Replacements in an antibody Fv against an actinomycete acetyltransferase

A phenylalanine in a loop between two strands marks this site on the target, an acetyltransferase from Actinomycetes. Acidic and aromatic side chains surround it. All structures and binding effects here come from computation, not measurement.

Target sequence: MTQDDTTWRLMREDVLLGTITVEDTDFPWMYGRFTAEPAFAEVKPWFDAVRETMAAEVYDQRFDAAYAPIARTLTLVSPSGPVADFLLHIDGTTAWFR

Starting Fv: VH: EVQLVESGGGLVQPGGSLRLSCAASGFTSKNLSIHWVRQAPGKGLEWVAVVTSRINYTNYADSVKGRFTISADTSKNTAYLQMNSLRAEDTAVYYCSRTSSDGGAGFFYWGQGTLVTVSS VL: DIQMTQSPSSLSASVGDRVTITCRASQDIGNELAWYQQKPGKAPKLLIYSATTLQSGVPSRFSGSRSGTDFTLTISSLQPEDFATYYCQQNYDKGFRATFGQGTKVEIK

Predicted structure:
Amino acid sequence: MTQDDTTWRLMREDVLLGTITVEDTDFPWMYGRFTAEPAFAEVKPWFDAVRETMAAEVYDQRFDAAYAPIARTLTLVSPSGPVADFLLHIDGTTAWFR
Amino acid sequence: EVQLVESGGGLVQPGGSLRLSCAASGFTSKNLSIHWVRQAPGKGLEWVAVVTSRINYTNYADSVKGRFTISADTSKNTAYLQMNSLRAEDTAVYYCSRTSSDGGAGFFYWGQGTLVTVSS
Amino acid sequence: DIQMTQSPSSLSASVGDRVTITCRASQDIGNELAWYQQKPGKAPKLLIYSATTLQSGVPSRFSGSRSGTDFTLTISSLQPEDFATYYCQQNYDKGFRATFGQGTKVEIK
């Protein structure tokens, strides 16, 4: 696997928020190291809020509400281009997505 | 060769405890991600719990929440299911299972199962 | 919680019959569905993954299809070795949960 095949980009419009280097897969989940850009600070609270709902085992409307800004405004770009749908979690330097 | 091997089943009285092990080998992933699925005699499959060591995540079926604890020891490539406050309805064959790292949606790998009998 | 409603619970069929088993998901799960065959005393065996993809070594008489939240396993011409219990299972759950349908026992007529 080349470096390009393992690097995914988190974008807000044309702004790079960070990169994910995929280190492991366990379908449907990909697991990787997240390297934040300074702009990530603006959206970090959205990822933290989602993690709080998971910690409370809340998989209902509260999870969906917490995830909505991520789904509406952010783009995950695979090595082969933007993906249509994604479920992305970020906790510090760890990312997992599907 | 990829293998999952369960152990630790046996006969236990209601209210008792038992610890199951799921030893994994032949996987290339460092993430130990194991599901437990059980099957009561003559009944269907019931998902029980998951552990994903890469992100320190566990989750449980409502029927076992608060009584069962799943854990992983990545140094031994082994997942454990600690079962406390056992009830007759916990009697089942317990399988551990895992998805494929490069396949699709499904449990590609299953152990042989280990029988837990909860009886007076 | 994602519930899988599988039907029928049992059926009787003759060798050579076309057999259809269905599962309905309680919400959209995309293609995150698998089908398993289980014979008495054995662990389940994966037949179909990602709703429609045949697992290696599984005969081509088995197929899977999806229409929205309805999923179908079809055996085009039932063989003696196909008498078993079949389960569907979703792998879409955000909390890593996996849920199974209730199972369909296929018996010889």

HC and LC denote the binder's heavy and light chains, and numbering is sequential along each chain. Each trial is compared with the parent sequence, the best design up to that point.

1. LC E32Q replaces a CDR-L1 glutamate that forms a salt bridge with target R98. It is predicted to be favorable for binding and enters the parent sequence. The glutamine gives up the bridge and only grazes target P28, so the contacts do not explain the gain.

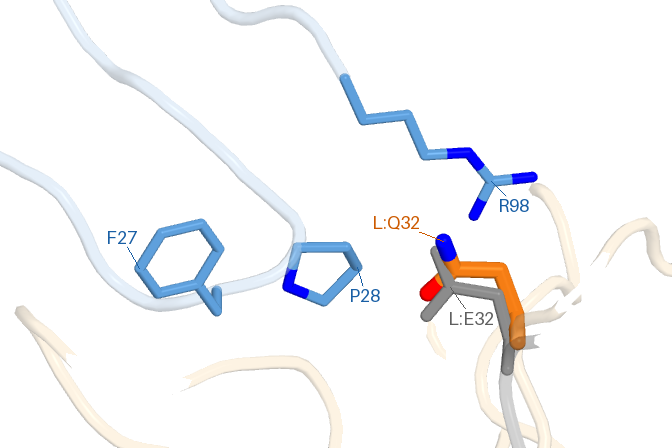
LC E32Q with target F27, P28 and R98; the old side chain is gray, the new one orange and target residues blue. Each close-up shows one of several predicted models, with close polar atoms joined by dashes; the text counts only contacts that most of the models share.

2. HC Y57V/G104Y and LC D93Y alter a CDR-H2 tyrosine resting on target M54 and two CDR3 residues that brush target F27 and R98, respectively. In our computational screen, the set is predicted to weaken binding greatly. No reliable pose emerges. Lost coverage of target M54 or crowding by the new rings could be responsible.

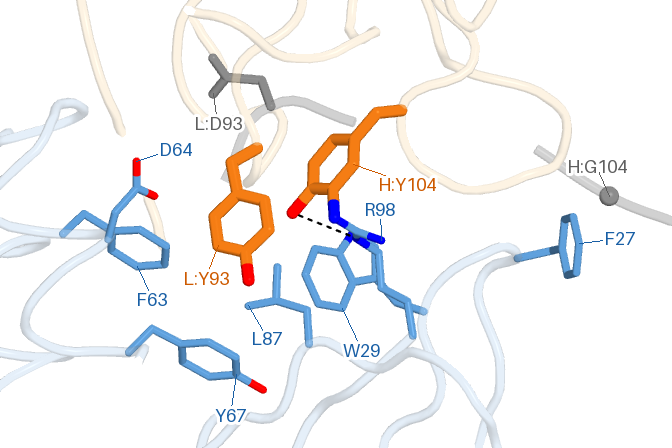
LC D93Y and HC G104Y with target residues including F27, W29 and R98.

3. HC S29G/T52I/Y57F changes a CDR-H1 serine hydrogen-bonded to target D24, a CDR-H2 threonine just reaching target Y31, and the tyrosine against target M54. With these replacements, the modelled association seems to improve, and all three join the parent sequence. HC I52 settles against target Y31, HC F57 keeps the methionine contact, and HC G29 loses the hydrogen bond. HC N31 takes over bonding to target D26 from HC S33 and T99. Better nonpolar packing is a plausible cause, though no replacement is isolated.

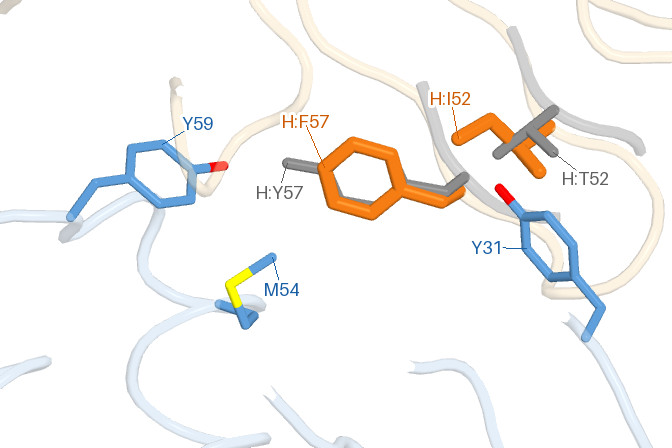
HC Y57F and T52I with target Y31, M54 and Y59.

4. HC T99E replaces a CDR-H3 threonine that hydrogen-bonds to the backbone of target F27. It is predicted to be unfavorable for binding. The glutamate meets target P28 and pairs with target R98, but the pose shifts and HC K30 and N31 lose contact with target D24. The new salt bridge apparently does not repay the lost backbone bond and the displacement.

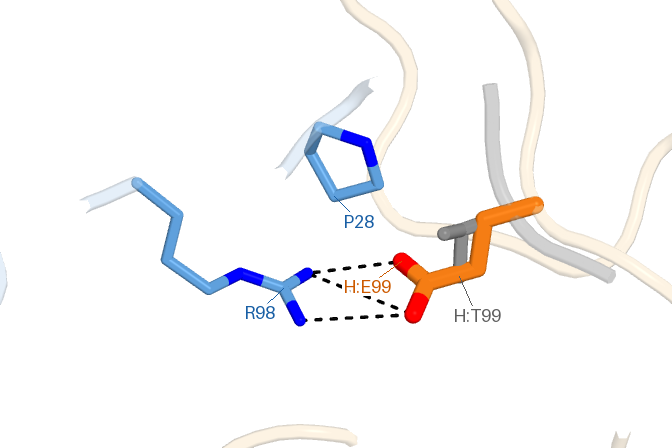
HC T99E with target P28 and R98, the old binder laid onto the new pose.

5. HC R54Y replaces a CDR-H2 arginine that pairs with target E23, lies against target Y31, and hydrogen-bonds to target T94 and the G32 backbone. The replacement is predicted to leave binding about unchanged, and the parent sequence stands. The tyrosine covers the same residues and hydrogen-bonds to target E23, suggesting that a large polar side chain can serve here without a charge.

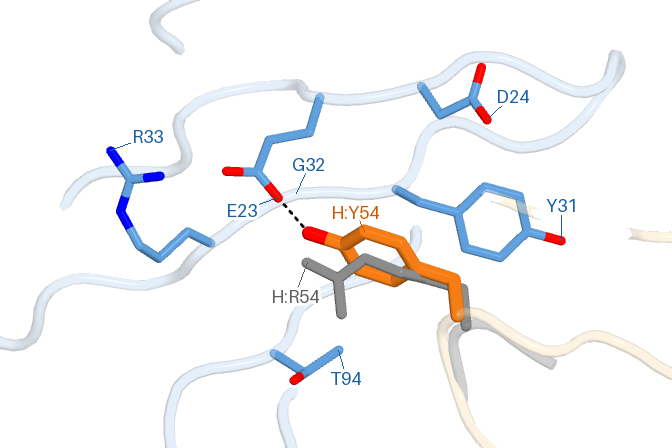
HC R54Y with target E23, D24, Y31, G32, R33 and T94.

6. HC N31D/N59T and LC F96I affect an asparagine touching target D24 and bonded to D26, another skimming target Y59, and a CDR-L3 phenylalanine against target W29. The modelled association seems to deteriorate sharply. The variant has no dependable pose. An aspartate facing target carboxylates may be repelled, and isoleucine gives up the aromatic pairing, but these effects are not separated.

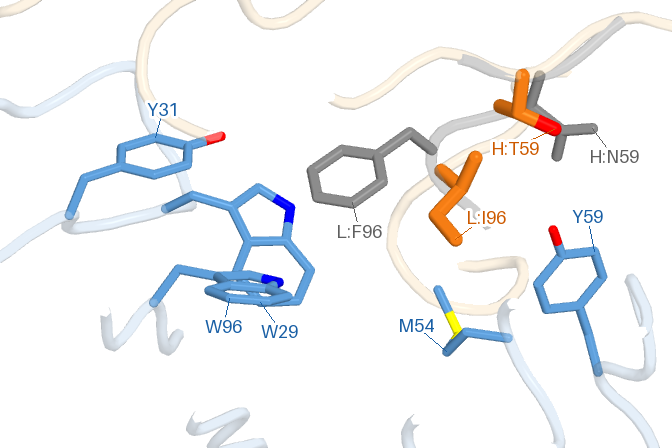
LC F96I and HC N59T with target residues including W29 and Y59, the variant laid onto the earlier pose.

7. HC I55N/A105L and LC R97L replace residues that lie against target Y31 and W96, target P28, and target Y59, respectively. The combination is predicted to be highly unfavorable for binding. HC L105 keeps the proline contact, but HC N55 hardly reaches the two rings and LC L97 has no consistent partner. Reduced packing on the target's aromatics probably contributes.

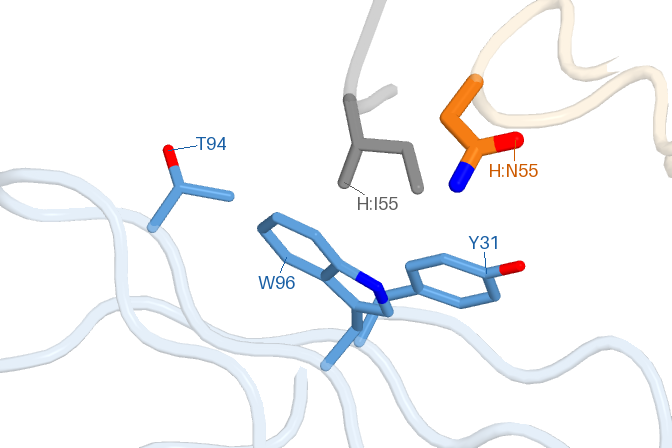
HC I55N with target Y31, T94 and W96.

8. HC S33E replaces a CDR-H1 serine in marginal contact with target D26. The screen predicts much weaker binding. The complex cannot be placed with confidence. A longer, negative side chain beside that aspartate likely brings repulsion, crowding or both.

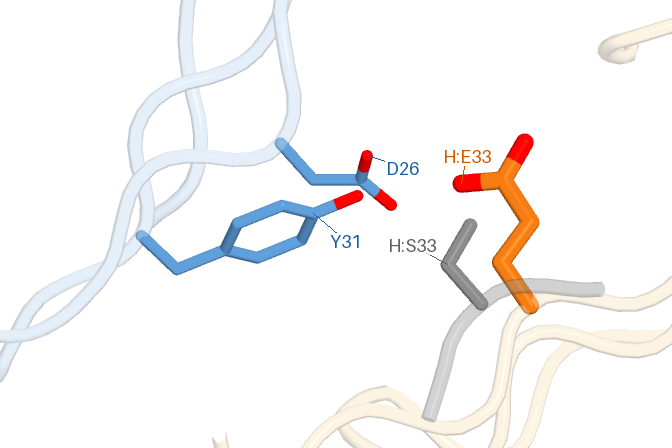
HC S33E with target D26 and Y31.

9. HC S101F replaces a CDR-H3 serine that lightly touches target T25 and F27. With it, the computed association seems to deteriorate greatly. The ring makes only glancing contacts with target T25, D26 and F27, while bonds to D26 rearrange and HC R54 loses its bond to the target G32 backbone. The position seems to offer no pocket for a ring.

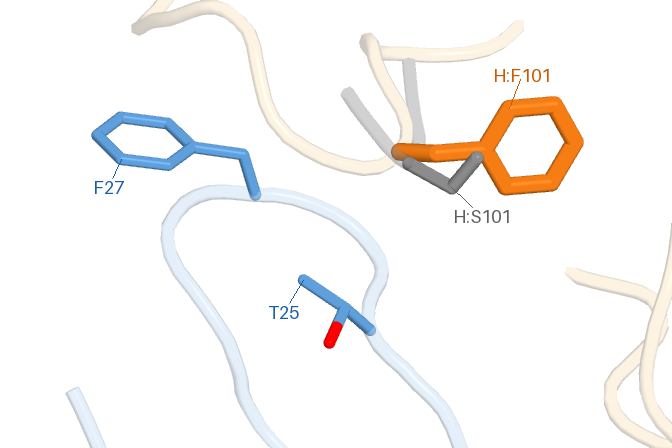
HC S101F with target T25 and F27.

10. HC I55V/S101T/G104Y changes the isoleucine against target Y31 and W96 and two small CDR-H3 residues at the edge of target F27. The set is predicted to be very unfavorable for binding. The valine still meets both rings, the threonine and tyrosine add no firm contact, and HC R54 again loses its backbone bond. These modest changes leave the size of the drop unexplained, though extra bulk in CDR-H3 may matter.

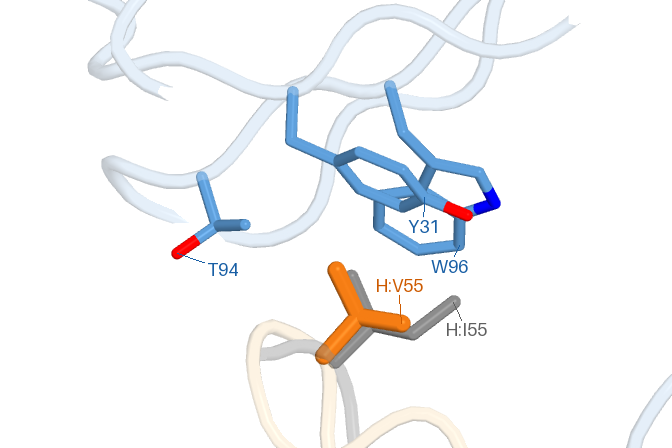
HC I55V with target Y31, T94 and W96.

11. HC D102E/G103P and LC N91D replace two CDR-H3 residues that skim target F27 and a CDR-L3 asparagine loosely touching target P28 and R98. Together they are predicted to strengthen binding, and the parent sequence takes all three. HC P103 sits against target F27, while HC E102 stays peripheral. LC D91 forms a salt bridge and a backbone hydrogen bond with target R98. These gains may outweigh the lost links from LC Y92 to target R98 and from LC K94 to target D64, though the credit cannot be divided.

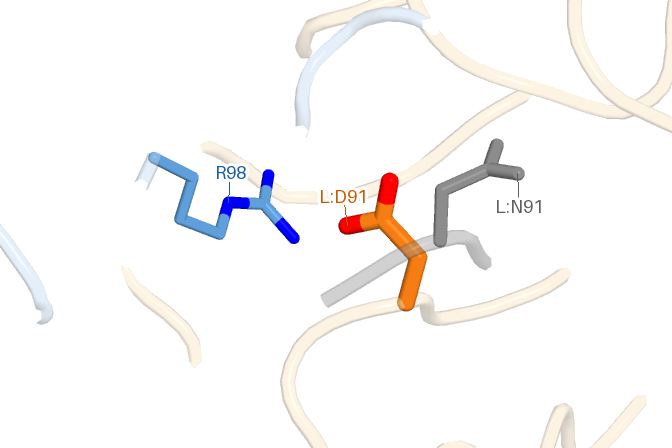
LC N91D with target R98.

12. HC G29S/I52N and LC K94Y change the glycine near target D24, the isoleucine against target Y31, and a CDR-L3 lysine lying along target Y59, F63 and L87. The modelled association seems to deteriorate markedly. The new residues hydrogen-bond to target D24, Y31 and D64, respectively, and the tyrosine retains the lysine's packing. However, HC I52's nonpolar contact is gone and HC A105 leaves target P28. The added bonds apparently do not compensate.

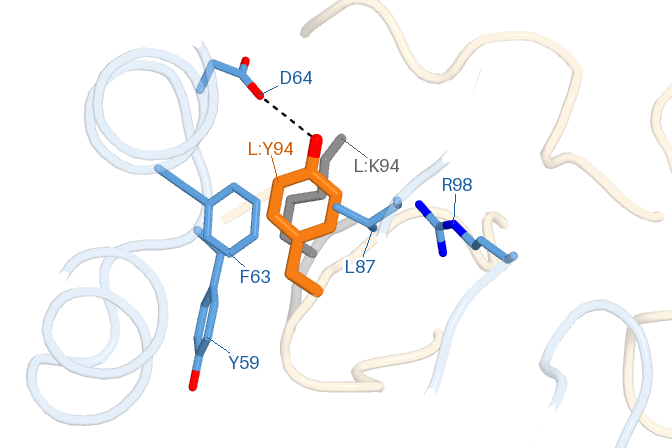
LC K94Y with target Y59, F63, D64, L87 and R98.

13. HC K30S/E102G and LC K94Y replace a CDR-H1 lysine whose backbone bonds to target D24, the glutamate near target F27, and the same CDR-L3 lysine. This set is predicted to be strongly unfavorable for binding. The serine and tyrosine add hydrogen bonds to target D24 and D64. Meanwhile HC P103 and A105 lose their packing on target F27 and P28, and LC D91 loses its salt bridge. Glycine may loosen CDR-H3, but LC K94Y, shared with trial 12, is also suspect.

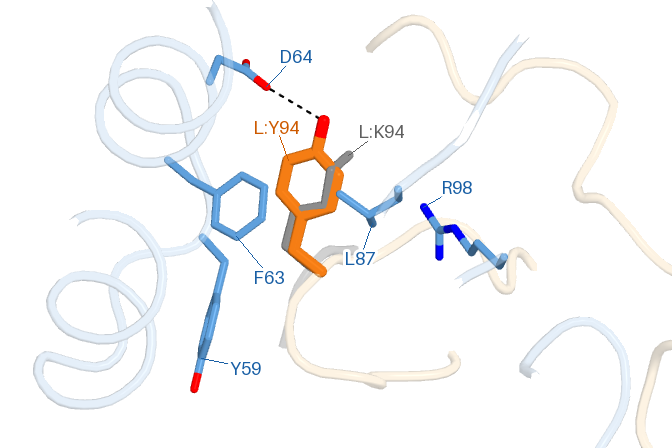
LC K94Y in this combination, with target Y59, F63, D64, L87 and R98.

14. HC K30S/P103N/G104R alters the lysine bonded to target D24, the proline against target F27, and a glycine bordering target F27 and P28. The screen predicts a large loss of binding. The serine again adds a bond to target D24, but the asparagine and arginine only graze target F27, and HC A105 moves from target P28 to F27. A poorer CDR-H3 fit is a likely contributor.

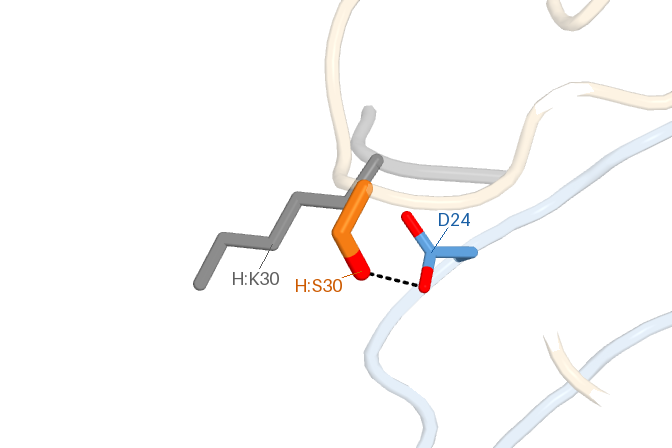
HC K30S with target D24.

15. HC N59A/R98N/S100G replaces an asparagine near target Y59, a CDR-H3 arginine paired with target D26, and a serine bonded backbone to backbone with target F27. With these, the computed association seems to deteriorate steeply. All three new residues make only faint contact. The salt bridge and backbone bond vanish, as do CDR-H1 contacts with target D24, probably loosening the hold on this acidic stretch.

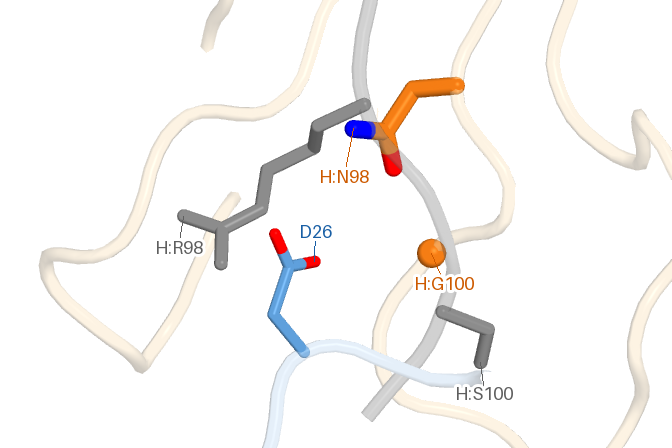
HC S100G and R98N with target D26.

16. HC E102T replaces the glutamate at the fringe of target F27. It is predicted to be unfavorable for binding. The threonine touches that ring just as lightly, so the contacts offer no explanation.

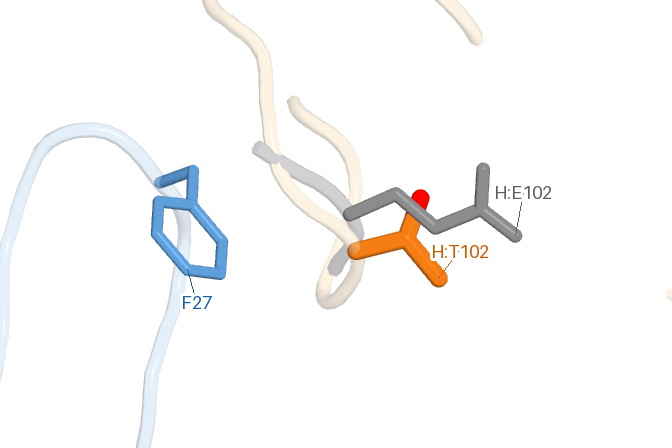
HC E102T with target F27.

The best design comes from trial 11, and its predicted binding is far better than at the start, with a confidently modelled interface. It carries HC S29G/T52I/Y57F/D102E/G103P and LC E32Q/N91D.

Final Fv: VH: EVQLVESGGGLVQPGGSLRLSCAASGFTGKNLSIHWVRQAPGKGLEWVAVVISRINFTNYADSVKGRFTISADTSKNTAYLQMNSLRAEDTAVYYCSRTSSEPGAGFFYWGQGTLVTVSS VL: DIQMTQSPSSLSASVGDRVTITCRASQDIGNQLAWYQQKPGKAPKLLIYSATTLQSGVPSRFSGSRSGTDFTLTISSLQPEDFATYYCQQDYDKGFRATFGQGTKVEIK

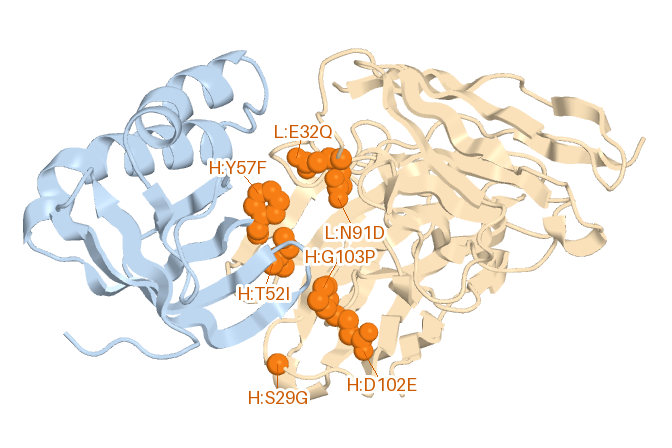
The final complex, with the target pale blue, the binder pale orange and side chains that differ from the start as orange spheres.

The predictions favor a compact CDR-H3 around target F27 and P28, with HC T99 and S100 bonding to the F27 backbone and HC P103 and A105 against the rings. They also favor nonpolar coverage nearby: HC I52 and I55 on target Y31, with I55 also on W96, HC F57 on target M54, and LC F96 on target W29. The long side chains of LC K94 and R97 cover target Y59, and K94 extends to target F63 and L87. Much of this evidence comes from combined replacements.

The target's acidic E23, D24 and D26 suit hydrogen-bond donors and positive partners such as HC N31, R54 and R98, although tyrosine does about as well at HC position 54. Target E57 pairs with framework HC K65. Target R98 pairs with LC D91, but salt bridges to it from LC position 32 or HC position 99 are not favored. The predictions argue against acids facing target D26, bulky residues at HC positions 101 and 104, and trading nonpolar packing for extra hydrogen bonds.